Mutational analysis of a minibinder against a glutathione transferase

The target is a glutathione transferase from Alphaproteobacteria.

Target sequence: MKLYMRPIAPNAVKVFVFAAERGVTLDTVDVGTLSEAEYRRINPLLQIPVLETDDGLLIAESLTICRYLDEVTPGTSLFGATPQERATVSMWERRAERMLMDPAIEYGHHCQPMFIGALTQFPEWARDNLRHAHKLLPVMEQQLADNRFLAGDDFTMADITAFLGYAGLVAWGAIEAIASSNLRRWSSEVSARPSMEPFHMLQRQFGLRSL

Starting binder sequence: MLKKVFDYFYDIMENAKDTFSPKKLRRLSKLFFSWLDNFLNNGDGDDESFKKQFKKFVKDVEKILDDEDDEQ

Computed backbone of the complex, before any changes:
Amino acid sequence: MKLYMRPIAPNAVKVFVFAAERGVTLDTVDVGTLSEAEYRRINPLLQIPVLETDDGLLIAESLTICRYLDEVTPGTSLFGATPQERATVSMWERRAERMLMDPAIEYGHHCQPMFIGALTQFPEWARDNLRHAHKLLPVMEQQLADNRFLAGDDFTMADITAFLGYAGLVAWGAIEAIASSNLRRWSSEVSARPSMEPFHMLQRQFGLRSL
Amino acid sequence: MLKKVFDYFYDIMENAKDTFSPKKLRRLSKLFFSWLDNFLNNGDGDDESFKKQFKKFVKDVEKILDDEDDEQ
Repeated sequence: MKLYMRPIAPNAVKVFVFAAERGVTLDTVDVGTLSEAEYRRINPLLQIPVLETDDGLLIAESLTICRYLDEVTPGTSLFGATPQERATVSMWERRAERMLMDPAIEYGHHCQPMFIGALTQFPEWARDNLRHAHKLLPVMEQQLADNRFLAGDDFTMADITAFLGYAGLVAWGAIEAIASSNLRRWSSEVSARPSMEPFHMLQRQFGLRSL
Repeated sequence: MLKKVFDYFYDIMENAKDTFSPKKLRRLSKLFFSWLDNFLNNGDGDDESFKKQFKKFVKDVEKILDDEDDEQ
């Protein structure tokens, strides 16, 4: 299977973290080696990543890619086994994407000099979006008082999205690392997983802040 | 190593954003990300290879800065 990506894309990092957790090997295609017309035939929205399956199906959206890989890979699911578990994992993953990951990505795009010329920047809008992270993080602190991971006793896709969002916000300097005991315990445990190496590699290469 | 590239480029773009056309800014942005993608895919951390690649990047940036805007 092939993943169409760029080395610096946060949503590609999400797929690599998931693949490492499940022991999935993905070939990569750097879309920077393709013309815009060539890539538009793969994804008309010109967004990354896209998974190409061995039978030629093209799957966009990083979460959807991870869900497909989860279903076709033997072993324990990262999305939950029962309807109740799947609902809980999905609820926390969607909270994390909308309130941590999206704000982290938009803060990078709109507030960082790296992206001058790449888009019209609206830094006040992106800074206002940080209110979502400030709302979710205390709720996560309470959840983690009684749960090892966000959706319960097991590591799930919700932890991947939440960690990448939270650590990404800290990496950009958008928020400070939170010293509260449950978030610190959880983020240290997630950060230490070997699967997080793609995130740590980008963090080191770009000289970004660590948790 | 990359910090030097970022410091150089960010300084250029901060000074240029209110002076140059959107088209010239996009050319500079495309050059930077193309260079970065190539470095991350093909770089091995060797100091001499980095110095050569960075020197070429600076020359390519200076060429864009010196070009007349393609007004549009």

All structures and binding effects described here are computed estimates that remain to be confirmed by experiment.

The first candidate changes binder Arg26 to Asn, Ser29 to Tyr, Leu36 to Tyr and Leu40 to Asp. Arg26 grazes target Gly117 and Ser29 rests on it, while Leu36 contacts target Ile8 and Phe206, and Leu40 meets target Pro7 and Gln205. This is a far poorer predicted binder than the parent sequence, here the starting design. No reliable binding mode emerges. Crowding by the tyrosines or a charge in place of leucine could be responsible, but the effects cannot be separated.

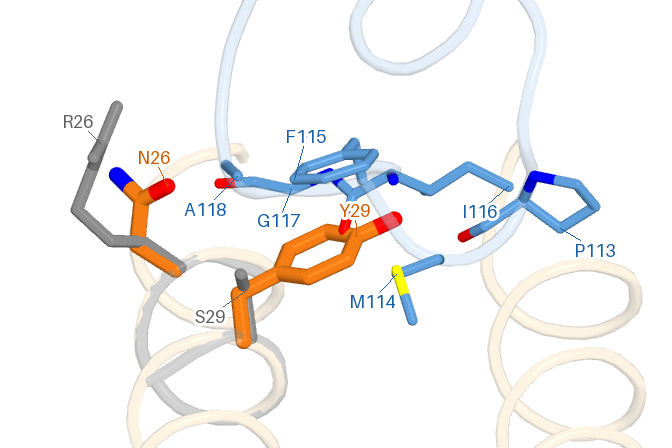
Ser29 to Tyr and Arg26 to Asn, overlaid on the parent pose near target Pro113 to Ala118, with old side chains gray, new ones orange and target residues blue. The close-ups each come from a single predicted structure, whose polar contacts are dashed; the text goes by what most predictions agree on, which may be fewer bonds.

Another candidate combines Leu2 to Trp, Phe6 to Ser, Leu36 to Ile and Asp37 to Glu. Leu2 lies against target Gln205, Phe6 and Leu36 share target Phe206, and Asp37 forms a salt bridge with target Arg6. Again the result is a much poorer predicted binder. The complex is too uncertain to interpret, although disturbing the packing around Phe206 from both helices is a plausible cause.

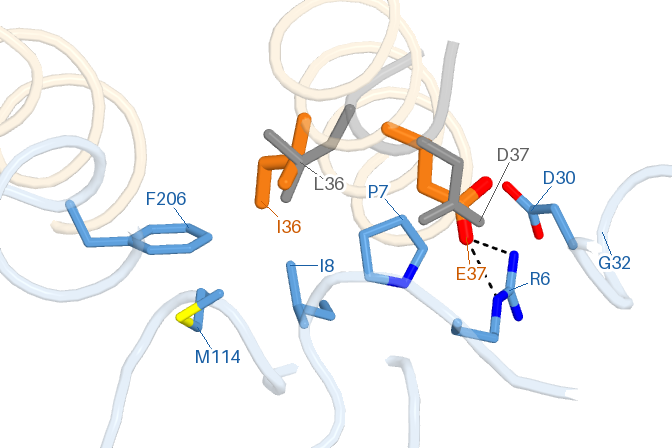
Asp37 to Glu and Leu36 to Ile, with target Arg6, Ile8, Asp30 and Phe206.

Leu36 to Ala, made alone, shortens the side chain on the second helix that spans target Ile8 and Phe206. This single mutation gives a far poorer predicted binder, with no dependable placement on the target. A methyl group probably cannot fill the space between these hydrophobic residues.

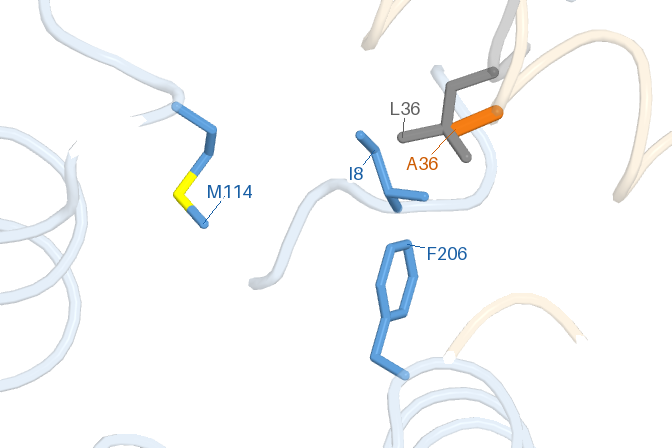
Leu36 to Ala, with target Ile8, Met114 and Phe206.

Near the binder's amino terminus, Leu2 to Glu replaces the residue lying against target Gln205. The candidate is a much poorer predicted binder, and its position on the target is unresolved. A carboxylate may be a poor substitute for nonpolar packing here, even beside a polar partner.

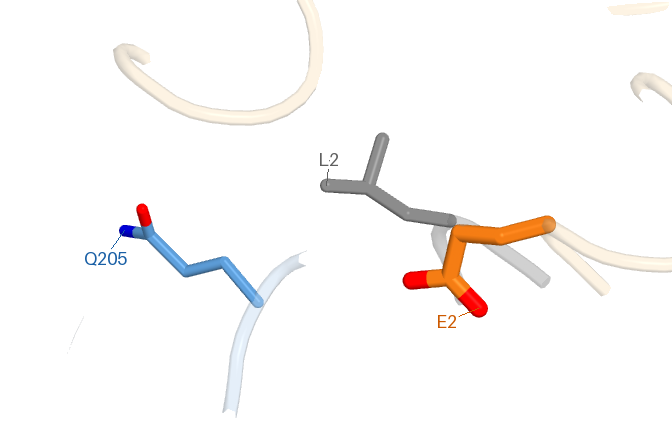
Leu2 to Glu, with target Gln205.

Phe6 to Trp enlarges the ring on the first helix that contacts target Phe206. The outcome is a poorer predicted binder. The indole keeps Phe206 and reaches target Met114 and Trp172. Other binder residues both gain and lose contacts, with Tyr10, Glu14 and Ser29 leaving target Met114, Ile116 and Gly117, respectively. The larger ring seems to shift the binder at a net cost.

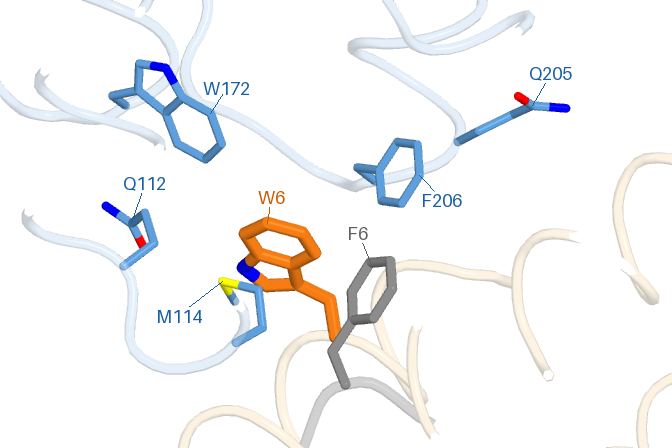
Phe6 to Trp, with target Met114, Trp172 and Phe206.

Asp37 to Ile removes a carboxylate that pairs with target Arg6 but also sits close to the like charge of target Asp30. A far poorer predicted binder results, without a trustworthy model of the complex. Losing a polar partner for the target here appears to outweigh any relief of repulsion.

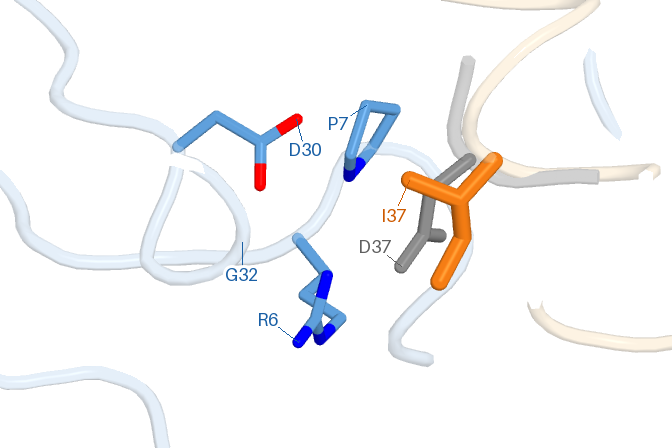
Asp37 to Ile, with target Arg6, Pro7 and Asp30.

Tyr10 to Asn exchanges a ring resting on target Pro113 and Met114 for a small amide. This candidate is a better predicted binder and becomes the parent sequence. Asn10 retains Pro113 and hydrogen bonds to the backbone of Met114. Binder Lys3, Phe9 and Met13 gain contacts with target Gly207, Met114 and Pro113, respectively, although Glu14 loses target Ile116. The short side chain likely lets the helix settle closer while satisfying a backbone polar group.

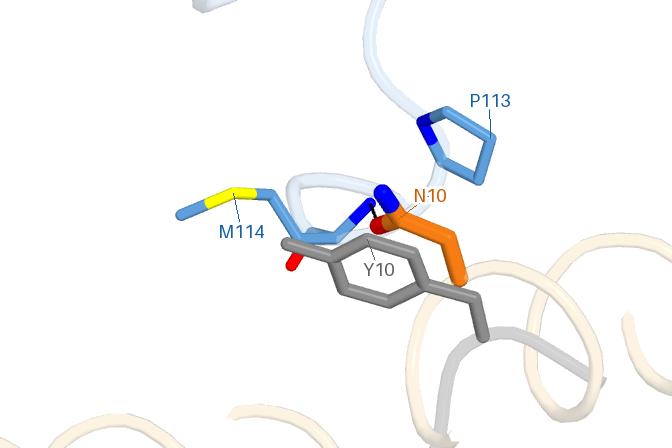
Tyr10 to Asn, with target Pro113 and Met114.

On this background, a candidate carries Arg26 to Lys, Leu36 to Ala, Asp44 to Ser and Gln53 to Leu. Of the original residues, only Leu36, on target Ile8 and Phe206, makes substantial contact. The combination is a poorer predicted binder. Ala36 has no persistent partner, and new packing by binder Asp37 and Leu40 does not compensate. The shortened residue 36 is the likeliest cause, given its earlier effect alone.

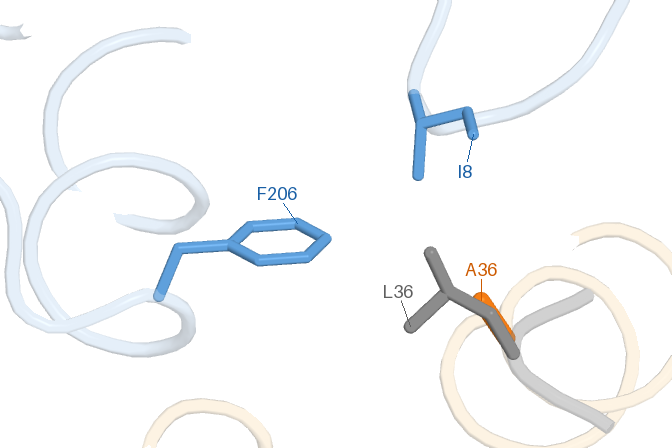
Leu36 to Ala, with target Ile8 and Phe206.

Asn41 to Phe replaces an amide that hydrogen bonds to target Asp30. As a predicted binder, the candidate is comparable to the parent sequence, which is retained. The ring spreads over target Met5, Pro7, Thr28, Val29 and Asp30, so broader packing may simply offset the lost hydrogen bond.

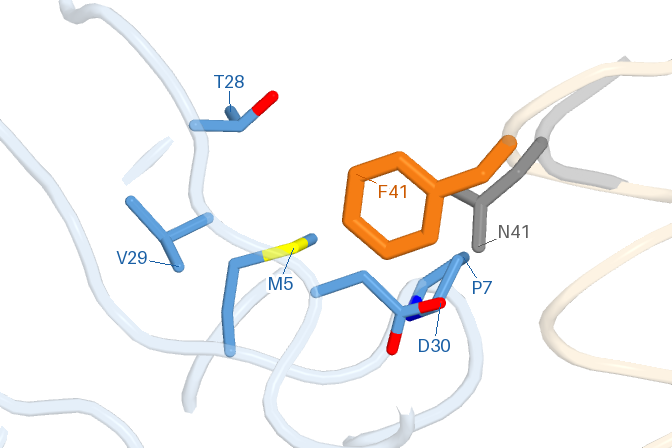
Asn41 to Phe, with target Met5, Pro7 and Thr28 to Asp30.

Phe6 to Leu trims a residue that now contacts target Met114, Phe206 and Leu208. It yields a better predicted binder and is carried forward. Leu6 keeps Met114 and Phe206 but gives up Leu208, and binder Met13 leaves target Pro113. The contacts alone do not explain the gain, but together with the tryptophan result it suggests that a compact hydrophobic side chain fits best.

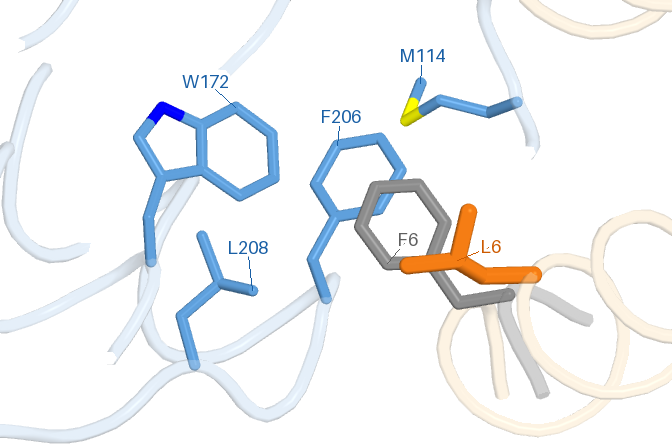
Phe6 to Leu, with target Met114, Trp172, Phe206 and Leu208.

Ser29 to Ile puts a branched side chain where serine rests on target Gly117. The candidate is a far poorer predicted binder. Ile29 touches target Ala118 instead, and binder Leu40 picks up target Leu202. Glycine lets a neighboring helix approach closely, and added bulk probably prevents that approach.

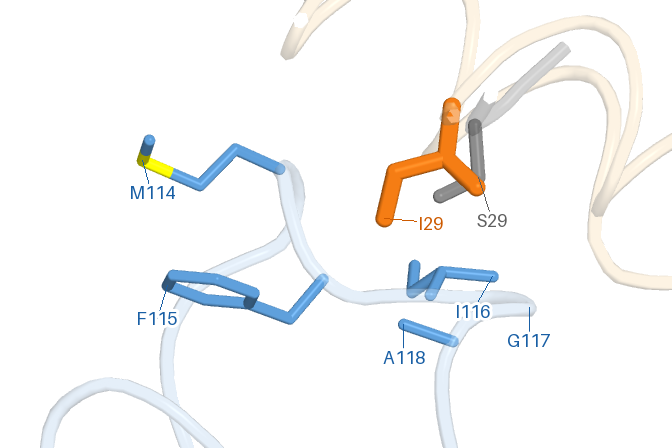
Ser29 to Ile, with target Met114 to Ala118.

Arg26 to Lys, now tested alone, alters a residue that only brushes target Gly117. The candidate is neither a better nor a poorer predicted binder to any clear degree, and the mutation is not kept. Lysine preserves both the charge and the marginal contact.

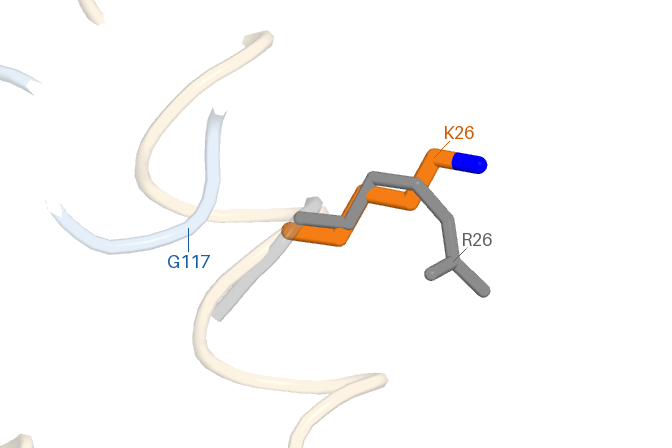
Arg26 to Lys, with target Gly117.

Lys17 to Gln neutralizes a side chain lying along target Ile116. Predicted binding is essentially unchanged, so Lys17 stays. Glutamine makes the same contact, suggesting that the aliphatic stem matters more than the charged tip.

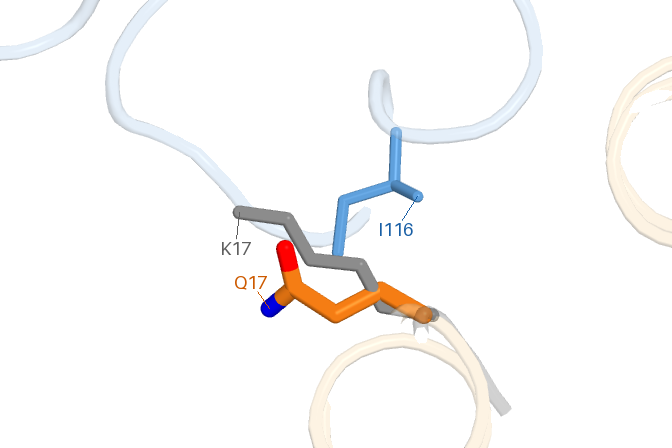
Lys17 to Gln, with target Ile116.

Phe9 to Arg introduces a charge where the ring leans on target Met114. This makes a poorer predicted binder. Arg9 keeps that contact and hydrogen bonds to the backbone of target Pro113, Met114 and Ile116. However, binder Leu6 loses Met114, and Lys3 loses both target Gly207 and a backbone hydrogen bond with target Gln205. The new bonds apparently come at the expense of seating the start of the helix.

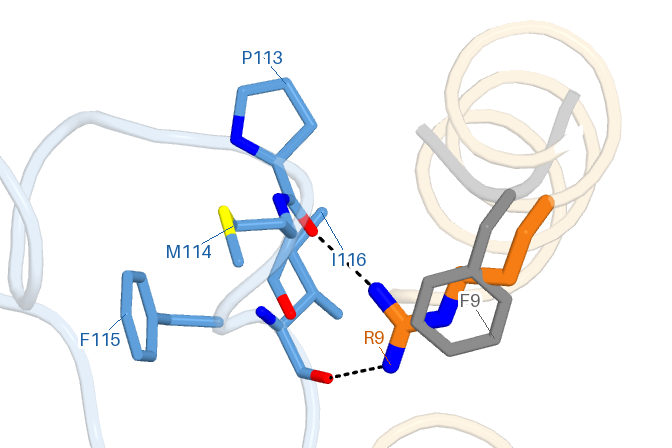
Phe9 to Arg, with target Pro113 to Ile116.

The next candidate joins Lys3 to Glu, Glu14 to Asn, Leu36 to Glu and Leu40 to Phe. Lys3 bonds to target Gln205 through the backbone and touches target Phe206 and Gly207. Glu14 meets target Pro113, Leu36 spans target Ile8 and Phe206, and Leu40 contacts target Pro7. Together the mutations give a much poorer predicted binder. Glu3 and Asn14 preserve their contacts and Phe40 adds Ile8 and target Leu202, but Glu36 loses Phe206. A charge at this hydrophobic site is the leading suspect, though it is not tested alone.

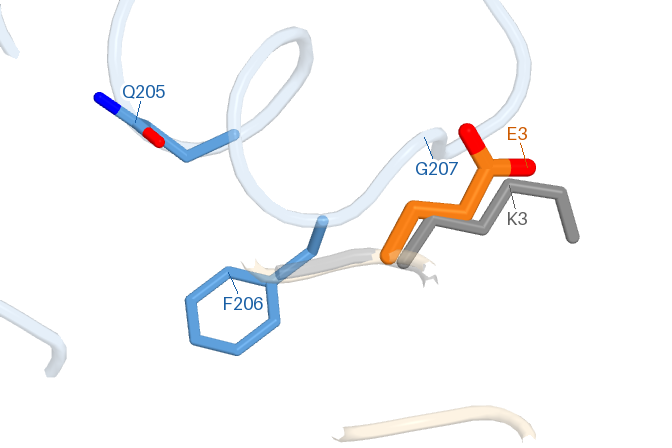
Lys3 to Glu, with target Gln205, Phe206 and Gly207.

Ser34 to Tyr changes a residue with no persistent target contact. The candidate is about as good a predicted binder as the parent sequence and is not adopted. Tyrosine also finds no partner, which likely explains the lack of effect.

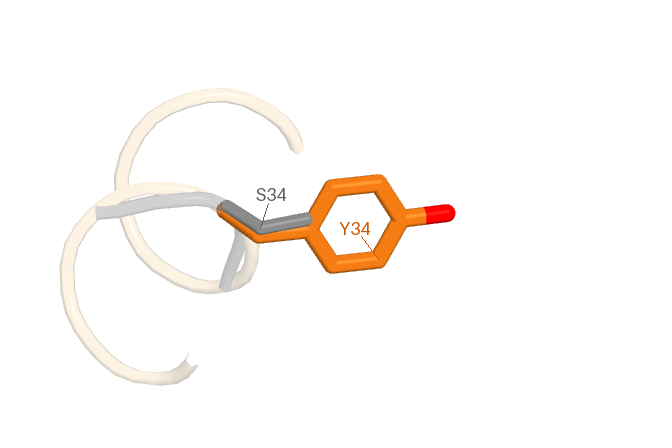
Ser34 to Tyr, with no target residue close enough to be drawn.

A further candidate combines Glu14 to Ile, Ser34 to Asp, Asp37 to Asn and Asn41 to Leu. Glu14 touches target Pro113, Ser34 is unengaged, Asp37 pairs with target Arg6 near target Asp30, and Asn41 hydrogen bonds to Asp30. This is a better predicted binder, and all four mutations enter the parent sequence. Asp34 takes over the salt bridge to Arg6, while Asn37 lies against target Arg6, Pro7 and Ile8 and hydrogen bonds to the Ile8 backbone. Leu41 covers target Met5, Pro7 and Asp30, Ile14 keeps Pro113, and Leu40 gains target Met201 and Leu202. Moving the negative charge plausibly preserves the ion pair while easing repulsion from Asp30, but no single mutation can be credited.

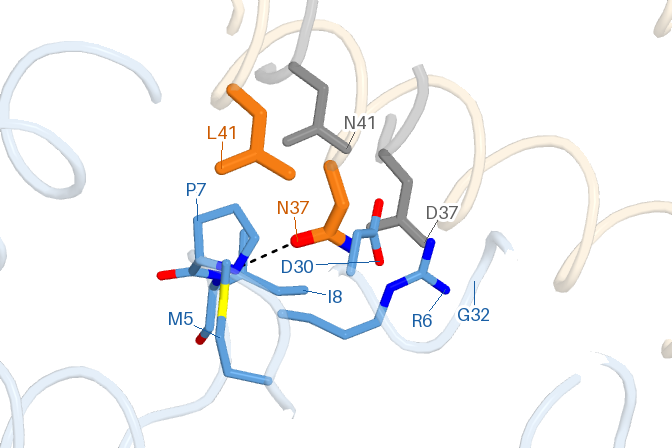
Asp37 to Asn and Asn41 to Leu, with target Met5 to Ile8 and Asp30.

Asn38 to Asp adds a charge to a residue only marginally in contact with target Asp30. Predicted binding hardly changes, and Asn38 is retained. The aspartate remains peripheral, probably too far out for repulsion to matter.

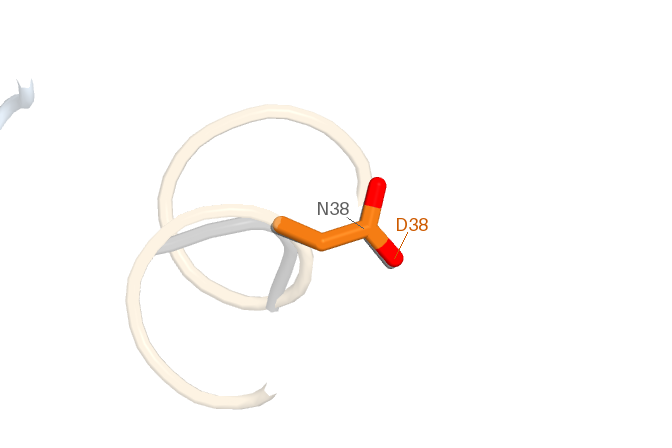
Asn38 to Asp, with no target residue close enough to be drawn.

The best design carries Phe6 to Leu, Tyr10 to Asn, Glu14 to Ile, Ser34 to Asp, Asp37 to Asn and Asn41 to Leu. It is a far better predicted binder than the starting design, and its interface is modelled with confidence.

Final binder sequence: MLKKVLDYFNDIMINAKDTFSPKKLRRLSKLFFDWLNNFLLNGDGDDESFKKQFKKFVKDVEKILDDEDDEQ

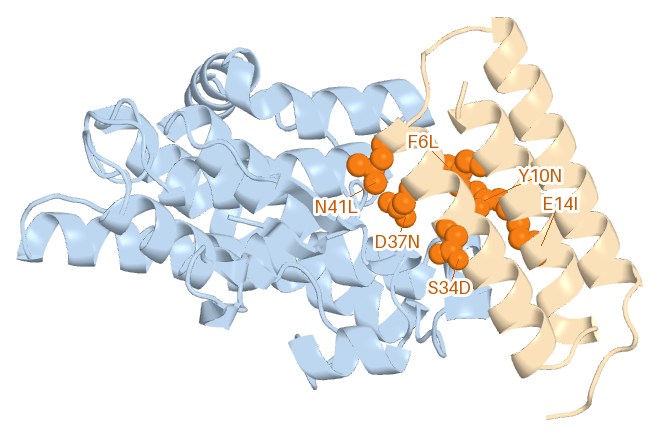
The final complex, with the target pale blue, the binder pale orange and side chains that differ from the start as orange spheres.

For this target, the predictions favor hydrophobic cover of its Ile8, Met114 and Phe206, supplied by binder Leu2, Leu6, Phe9, Phe32, Phe33 and Leu36, with Leu40 and Leu41 extending over target Pro7. They favor a short amide at binder position 10 for the target's Met114 backbone and a small residue at 29 opposite target Gly117. Near target Arg6 and Asp30, the preferred arrangement, supported only as a set, is an acid at binder position 34 and a neutral amide at 37. Binder positions 17, 26 and 38 tolerate the conservative changes tried. The predictions disfavor charge at binder positions 2 and 9, a shortened and probably also a charged residue at 36, tryptophan at 6, and isoleucine at 29 or 37.